An antibody Fv against a maltose acetyltransferase domain-containing protein

The surface covered by this antibody Fv is a patch of helices and neighbouring loops on a maltose acetyltransferase domain-containing protein. It mixes lysines and glutamates with hydrophobic side chains and exposed backbone. All structures and binding effects here are model predictions, and experiments might show otherwise.

The target, possibly one domain of a larger protein: MKEIEKMKAGLEYSYDDEVISMFKLKAIKNSTRFNAIDDSDFEKQYEVLCEILGSVGTNVMMCKRFSFDNGKNIFIGNNFTGNYNLTILDIKEVYIGDNVMIGPNTLIQQLIIH

The starting binder: VH: EVKLHQSGAELVNPGASVKISCKAPGYDDYDYEFEWVKQRPGHGLEWIGEIDALIGTINYNEKFKDKATFTADTSSNTAYMQLSSLTSDDSAVYYCAKLRSKYWGQGTTVTVSS VL: DIELTQSPSSMYASLGERVTITCKASQDVGTNFNWFQQKPGKSPKTLIYHTTLLKDGVPSRFSGSGSGQDYSLIISSLEFEDMGIYYCLQYSKHPWTFGGGTKLELK

The predicted pose of the binder on its target:
């Protein structure tokens, strides 16, 4: 089984595989793009979240530094605030509902099921 | 304005294959995803599927999985769609698009003669 | 597959009139929802993305709204160049699907 197929299936996989490295590079580039936006430019921050995340509701704010494994597997509802240094490891889908506030330095990590 | 450039019109015999190219400009963006869309006169727009030109992930609309084959060349930021076993129902305008990024190609007309 | 029912299929409107085009999804598609305009012989042009966001260069008389299953494109004051066919798209779930289109003609 190829490493990318293991990763999508939620299985253990090697980080030194070429396709896995490109997948991680894509995520790093998108995270860097978001984190480079001026802190006061809320409109641009929201626009970029809409481009990189799976879905984003209304009235969504995300503080820097925001980090993730994919972006497209993150689904955020309405009235969300993510505080400083939120990390979401979204190898598999992560759903966040409405009216959620997440405190600083939070890690959201999926469970590995054997 | 960023534009996707598609290969030119094709006039082909029934049963043949055709390969359409779609090149994104060489600007520094991190959007490697391409979607393909079919439009027949009087039939509106149909999503054929998508390819990520960086990591090679492909999602076909089940309706087209035996008709269309996607490939890509990451270094030239070019996506390809091959249509096989052409019939008159395949006569259409085919678009590539970056639907999340709000761009469309100019379209490629495929005409299957009888 | 998620069906998008677009209404009306065609309409006539006068210059300066407020025009509303609706699109109803067969299930919840959230905010991953776009509107396009297509002129005869041209490729589609994105007007609205992510339900409410206006693409750069699109006139401010266009706006989008909606959530869940019910979406609207609004032209606040119709201009002559707004004639064409309008399509909606959901990109929440595969396969992505388009509405059937709305042909907008000058009365």
């Amino acid at each position: 089984m190829k490493e990318i197929e293991k990763m999508k299936a939620g299985l253990e996989y090697s980080y030194d595989d070429e396709v896995i490295s490109m997948f991680k590079l894509k995520a790093i580039k998108n995270s860097t793009r978001f984190n480079a936006i001026d802190d006061s430019d809320f409109e641009k921050q929201y626009e970029v979240l809409c481009e990189i995340l799976g879905s984003v509701g209304t009235n969504v704010m995300m503080c820097k530094r925001f980090s993730f494994d994919n972006g497209k597997n993150i689904f955020i509802g309405n009235n969300f605030t993510g505080n400083y240094n939120l990390t979401i490891l979204d190898i598999k889908e992560v759903y966040i509902g409405d009216n959620v506030m997440i405190g600083p330095n939070t890690l959201i990590q999926q469970l590995i099921i054997h | 304005e960023v534009k996707l450039h598609q290969s030119g019109a094709e006039l082909v015999n029934p049963g043949a294959s055709v390969k359409i190219s779609c090149k994104a400009p060489g600007y520094d963006d991190y959007d490697y995803e391409f979607e393909w869309v079919k439009q027949r006169p009087g039939h509106g727009l149909e999503w054929i599927g998508e390819i990520d030109a960086l990591i090679g992930t492909i999602n076909y609309n089940e309706k087209f999985k035996d008709k269309a084959t996607f490939t890509a060349d990451t270094s030239s930021n070019t996506a390809y769609m091959q249509l096989s076993s052409l019939t008159s129902d395949d006569s259409a305008v085919y678009y590539c698009a970056k639907l999340r990024s709000k761009y469309w190609g100019q379209g490629t007309t495929v005409t299957v003669s009888s | 597959d998620i069906e998008l029912t677009q209404s009306p299929s065609s309409m006539y409107a006068s210059l300066g009139e407020r025009v509303t085009i609706t699109c109803k999804a067969s299930q919840d598609v959230g905010t991953n929802f776009n509107w396009f305009q297509q002129k005869p012989g041209k490729s589609p042009k994105t007007l609205i993305y992510h339900t409410t966001l206006l693409k750069d260069g699109v006139p401010s008389r266009f706006s989008g709204s909606g959530s869940g299953q019910d979406y609207s494109l609004i032209i606040s004051s119709l201009e002559f160049e707004d004639m064409g066919i309008y399509y909606c798209l959901q990109y929440s779930k595969h396969p992505w699907t388009f509405g059937g289109g709305t042909k907008l003609e000058l009365k």

Binder residues carry H: for the heavy chain or L: for the light chain, and target residues have no prefix. Numbering runs sequentially along each chain. Each mutant is made from, and compared with, the best design so far, called the template.

H:K102Y replaces a CDR-H3 lysine that forms a salt bridge with Glu51. This mutant is predicted to bind about as well as the template, which stays. The tyrosine only grazes Cys50 and Glu51, but L:Tyr49 gains a hydrogen bond to Glu51, which may offset the lost bridge.

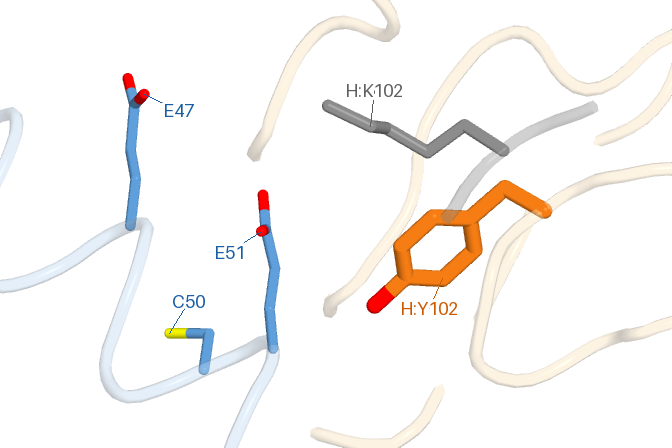
H:K102Y beside Glu47, Cys50 and Glu51, with the old side chain gray, the new one orange and target residues blue. Only one of the repeated predictions is pictured each time, with dashes for its possible hydrogen bonds; the text goes by what most predictions agree on, which may be fewer bonds.

H:R100Q alters a CDR-H3 arginine that lies against Lys72, bringing like charges together. Carrying it, the binder is expected to attach about as firmly, so the arginine stays. Glutamine hardly reaches Lys72, and any relief from repulsion may be cancelled by lost packing.

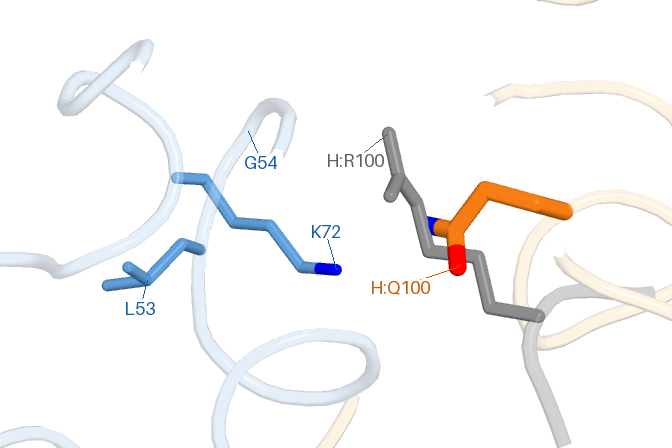
H:R100Q with target Leu53, Gly54 and Lys72.

Consider H:L54D, in CDR-H2, where leucine rests on Lys26. It makes no clear difference to predicted binding and is left behind. Aspartate also rests on Lys26 but forms no salt bridge, a reminder that neighbouring opposite charges do not always pair.

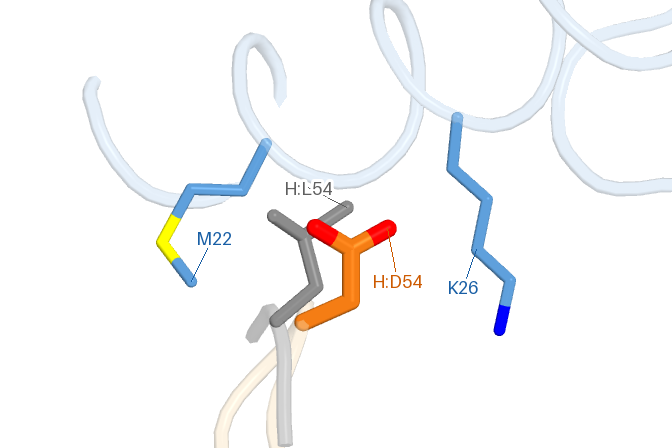
H:L54D with Met22 and Lys26.

L:Y91F removes the hydroxyl from a CDR-L3 tyrosine that has no steady contact with the target. The modelled hold becomes tighter, and this mutant is the new template. Phenylalanine makes no steady contact either. However, L:Tyr49 now packs on Glu47, and L:His50 leaves Val56 to hydrogen-bond with the Cys50 backbone. The benefit is probably indirect, perhaps through how the light chain settles on the target.

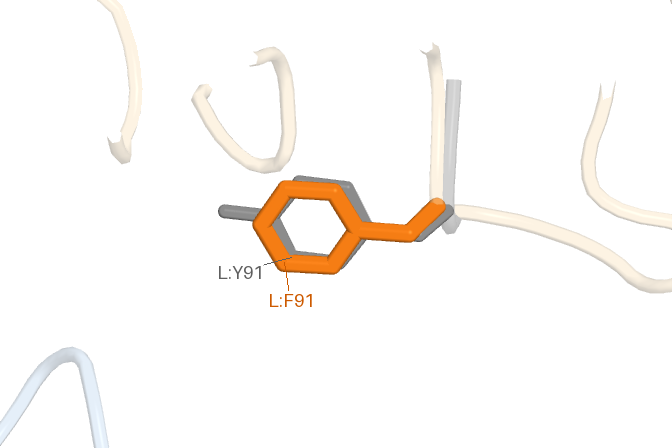
L:Y91F, with no target residue near enough to draw.

H:D29F exchanges a CDR-H1 aspartate that just brushes Lys29 for an aromatic ring. The mutant's computed binding is much like the template's, and it is not kept. The ring also only brushes Lys29, suggesting that this position is too peripheral to matter much.

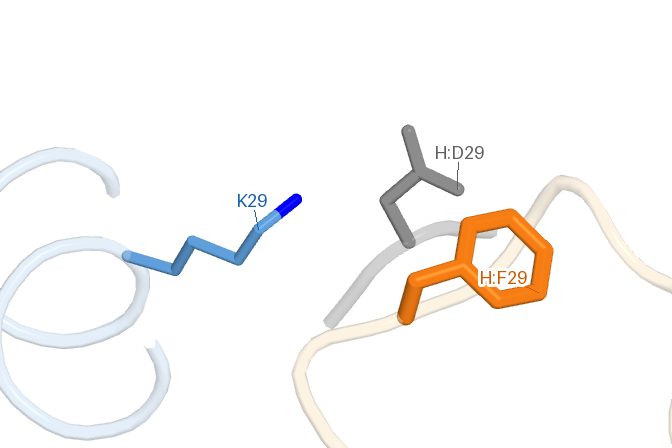
H:D29F with Lys29.

H:I55Y enlarges a CDR-H2 residue that packs on Met22 and Phe23. With it, the binder is predicted to attach more firmly, and the mutant becomes the template. The pose shifts. Tyrosine packs on Lys8 and Phe23 and hydrogen-bonds to Asn73 and the Ile91 backbone, while its own backbone bonds to Lys8. H:Tyr30 gains packing on Leu25 and Lys26, although salt bridges from H:Asp52 to Lys26 and H:Lys102 to Glu47 are lost. A ring tipped with a hydroxyl seems to suit a site offering both nonpolar surface and polar partners.

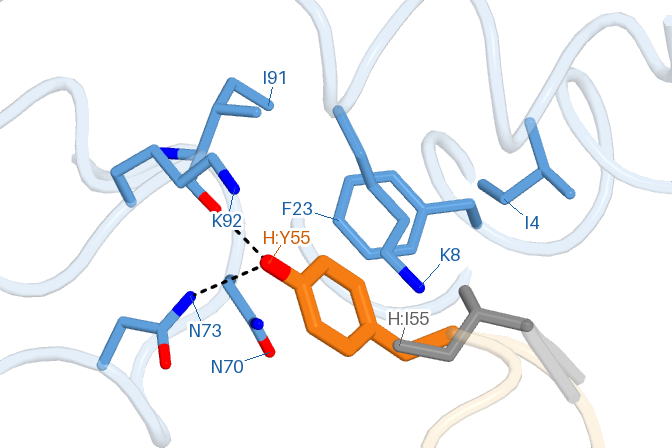
H:I55Y, with the old binder laid onto the new pose, among Ile4, Lys8, Phe23, Asn70, Asn73, Ile91 and Lys92.

Now take L:L53D, in CDR-L2, where leucine lies against Glu47 and Cys50. It hurts predicted binding badly, so leucine stays. No reliable pose emerges, leaving no new contacts to read. A plausible cause is that a charge replaces nonpolar packing, and a negative one beside Glu47 at that.

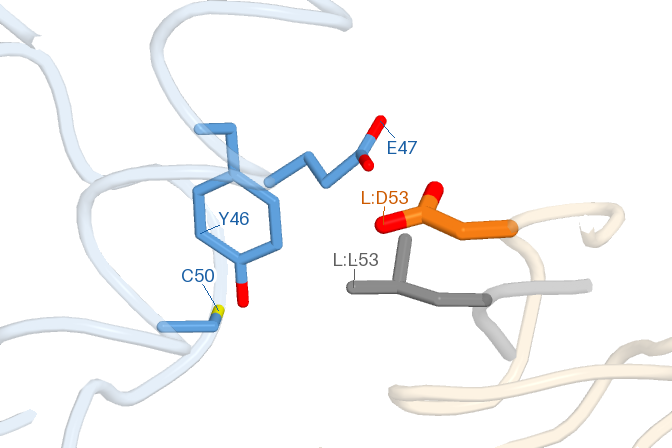
L:L53D with Tyr46, Glu47 and Cys50.

H:Y32D puts an acid in place of a CDR-H1 tyrosine that packs on Met22. The expected hold is neither clearly tighter nor looser, and the template stands. Aspartate forms a salt bridge with Lys26, but H:Tyr30 loses its packing on Leu25 and Lys26, and H:Leu54 comes off Phe23. These gains and losses may cancel.

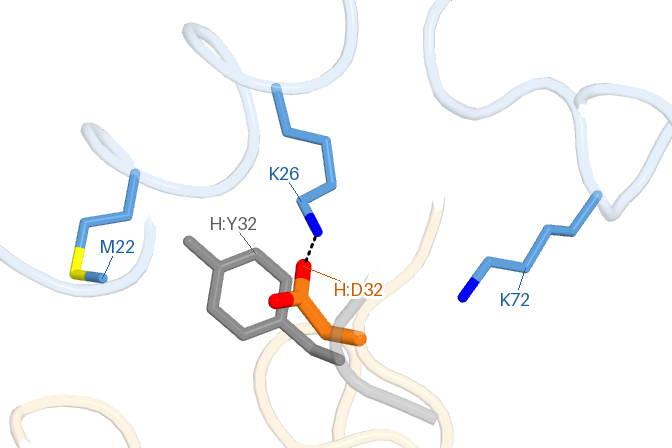
H:Y32D with Met22, Lys26 and Lys72.

H:Y55A cuts back to a methyl group the tyrosine that touches Lys8, Phe23, Asn73 and Ile91. This mutant is a far weaker binder in the prediction and is set aside. Alanine keeps the backbone bond to Lys8 and some contact with Phe23, but loses the Lys8 packing and both other hydrogen bonds. Much of the position's value therefore seems to lie in the side chain.

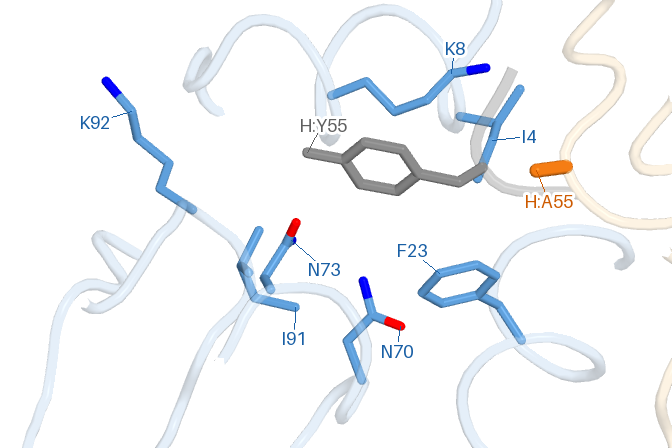
H:Y55A with Ile4, Lys8, Phe23, Asn70, Asn73, Ile91 and Lys92.

H:R100Q returns on the current template, where the arginine still lies against Lys72 and also hydrogen-bonds to the Gly54 backbone. The binder is again expected to attach with about equal firmness, and arginine remains. Glutamine gives up the Gly54 bond but gains one to Lys72 and removes the like charge, apparently an even trade.

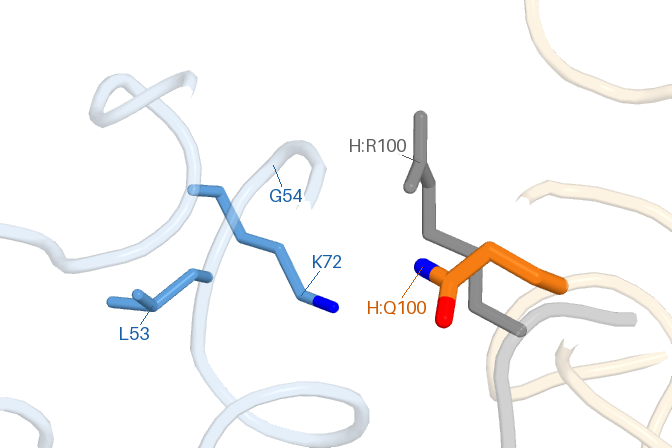
H:R100Q on the current template, with target Leu53, Gly54 and Lys72.

Consider H:Y55R, which puts a long, positive side chain where tyrosine packs on Lys8 and Phe23 and bonds to Asn73 and Ile91. It greatly weakens predicted binding and is dropped. Arginine keeps Phe23 and finds a hydrogen bond to Asn70, but loses the other partners. Length evidently cannot replace the ring's fit, and positive charge may be unwelcome near Lys8.

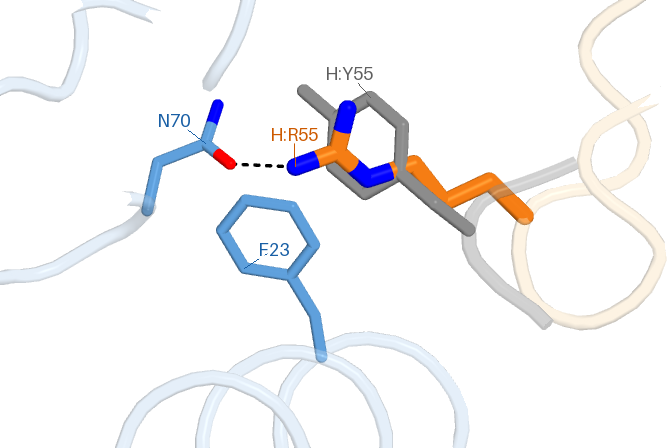
H:Y55R, with the old binder laid onto the new pose, beside Phe23 and Asn70.

L:L53R brings a positive charge to the leucine position on Glu47 and Cys50. The modelled hold is much looser, so the template is unchanged. Arginine forms a salt bridge with Glu43 and still packs on Glu47, but leaves Cys50. Hydrogen bonds from L:Asn32 to the Gly54 backbone and from L:Tyr49 to Glu51 also disappear. Since both charges fare poorly, compact nonpolar packing probably matters more here than charge pairing.

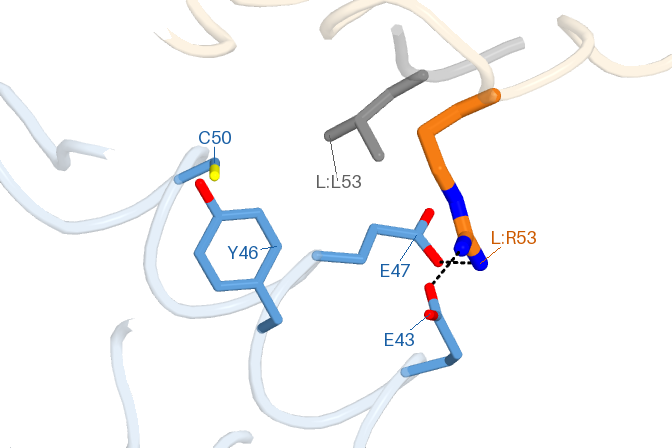
L:L53R with Glu43, Tyr46, Glu47 and Cys50.

H:Y55N offers a small amide in place of the tyrosine spanning Lys8, Phe23, Asn73 and Ile91. The mutant is predicted to be a weaker binder and is not kept. The pose shifts, and asparagine sits on Met22 and Phe23, as the original isoleucine did. It can form hydrogen bonds, but seems too short to reach the tyrosine's partners.

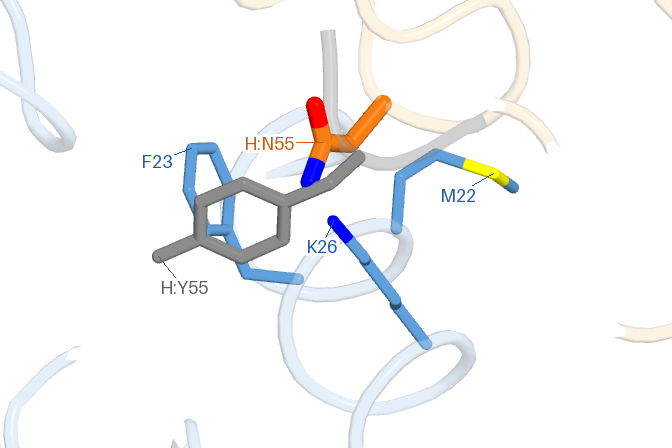
H:Y55N, with the old binder laid onto the new pose, beside Met22, Phe23 and Lys26.

H:Y55M substitutes a flexible, nonpolar chain for that same tyrosine, with its packing on Lys8 and Phe23 and bonds to Asn73 and Ile91. The binder is expected to attach less firmly, and tyrosine stays. Methionine packs on Ile4, Lys8 and Phe23 and keeps the backbone bond to Lys8, yet bonds to neither Asn73 nor Ile91. Packing alone seems to recover only part of what tyrosine supplies.

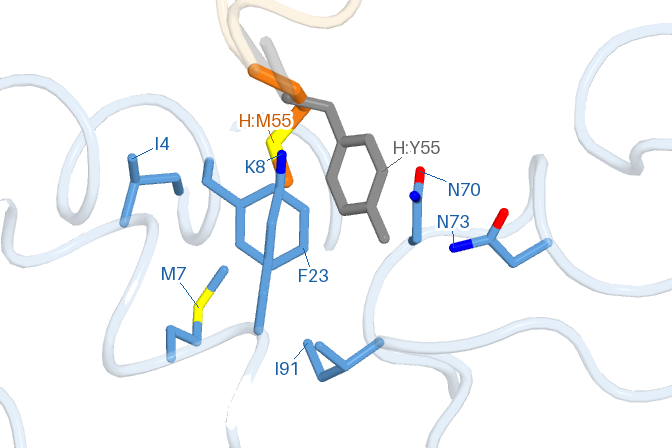
H:Y55M with Ile4, Met7, Lys8, Phe23, Asn70, Asn73 and Ile91.

Now take L:H50F, in CDR-L2, where histidine packs on Cys50 and hydrogen-bonds to its backbone. It leaves predicted binding about the same and is not carried forward. Phenylalanine loses the bond but packs on both Cys50 and Glu51, which may compensate. Across the interface, H:Tyr30 moves toward Asn30 and Arg33, and H:Tyr55 loses its bond to Asn73, so that bond alone is probably not decisive.

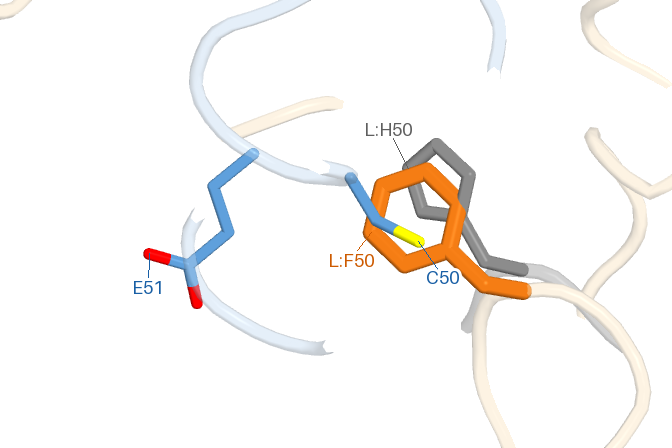
L:H50F with Cys50 and Glu51.

H:Y32L puts a smaller hydrophobic residue in place of the tyrosine on Met22. The computed hold is tighter, and this mutant becomes the template. Leucine makes only glancing contact with Met22, but H:Tyr30 now packs there, and salt bridges form from H:Asp28 to Lys29 and H:Glu33 to Lys26. Leucine may let its neighbours settle better. Aspartate is smaller too and brought no predicted gain, so nonpolar character or shape probably counts as well.

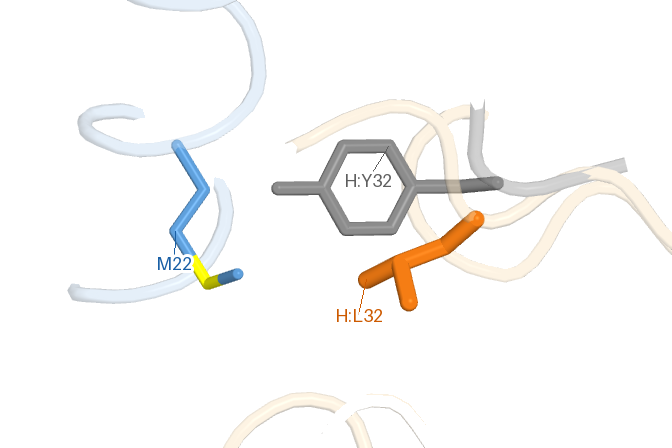
H:Y32L with Met22.

H:Y55I restores the starting isoleucine, removing the tyrosine that contacts Lys8, Phe23, Asn73 and Ile91. This mutant is predicted to be far weaker than the template and is discarded. Isoleucine touches only Phe23, while H:Asp52 loses its salt bridge with Lys72 and H:Leu54 its packing on Phe23. The tyrosine appears to help position the surrounding loop as well as make its own contacts.

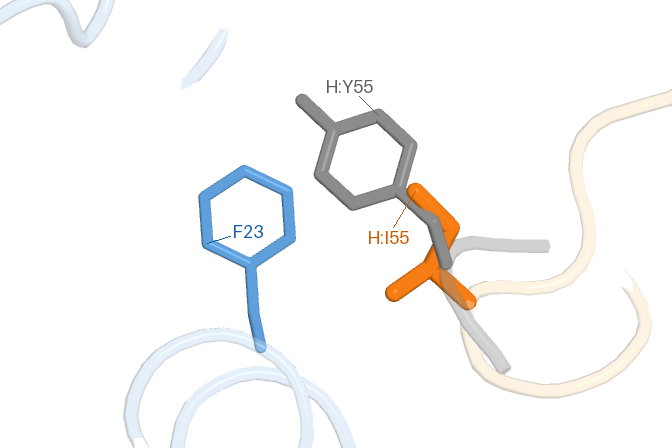
H:Y55I, with the old binder laid onto the new pose, beside Phe23.

The best design overall carries L:Y91F, H:I55Y and H:Y32L. It is predicted to bind far better than the starting Fv, and its interface is modelled with confidence.

Its sequence: VH: EVKLHQSGAELVNPGASVKISCKAPGYDDYDLEFEWVKQRPGHGLEWIGEIDALYGTINYNEKFKDKATFTADTSSNTAYMQLSSLTSDDSAVYYCAKLRSKYWGQGTTVTVSS VL: DIELTQSPSSMYASLGERVTITCKASQDVGTNFNWFQQKPGKSPKTLIYHTTLLKDGVPSRFSGSGSGQDYSLIISSLEFEDMGIYYCLQFSKHPWTFGGGTKLELK

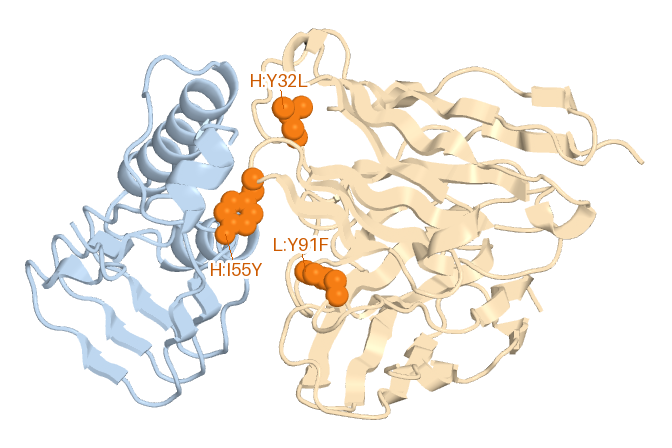
The final complex, with the target pale blue, the binder pale orange and side chains that differ from the start as orange spheres.

The predictions favor two anchors. One is tyrosine at H:55, packing on Lys8 and Phe23 and hydrogen-bonding to Asn73 and the Ile91 backbone. The other is a compact nonpolar residue, leucine, at L:53, against Glu47 and Cys50. Around them, H:Tyr30 and H:Leu54 cover the helix bearing Met22 and Phe23, and the acids H:Asp28, H:Glu33 and H:Asp52 pair with the target's Lys29, Lys26 and Lys72. L:Tyr49 bonds to Glu47 and Glu51, while L:Thr31, L:Asn32 and L:His50 bond to exposed target backbone. Most of these supporting positions were never varied, so their individual weight is uncertain.

The predictions also favor leucine at H:32 and phenylalanine at L:91, both apparently acting through their neighbours, and they tolerate the substitutions tried at H:29, H:54, H:100, H:102 and L:50. They argue against either charge at L:53, against smaller, purely nonpolar or positive replacements for H:Tyr55, and against trading established packing for a new salt bridge.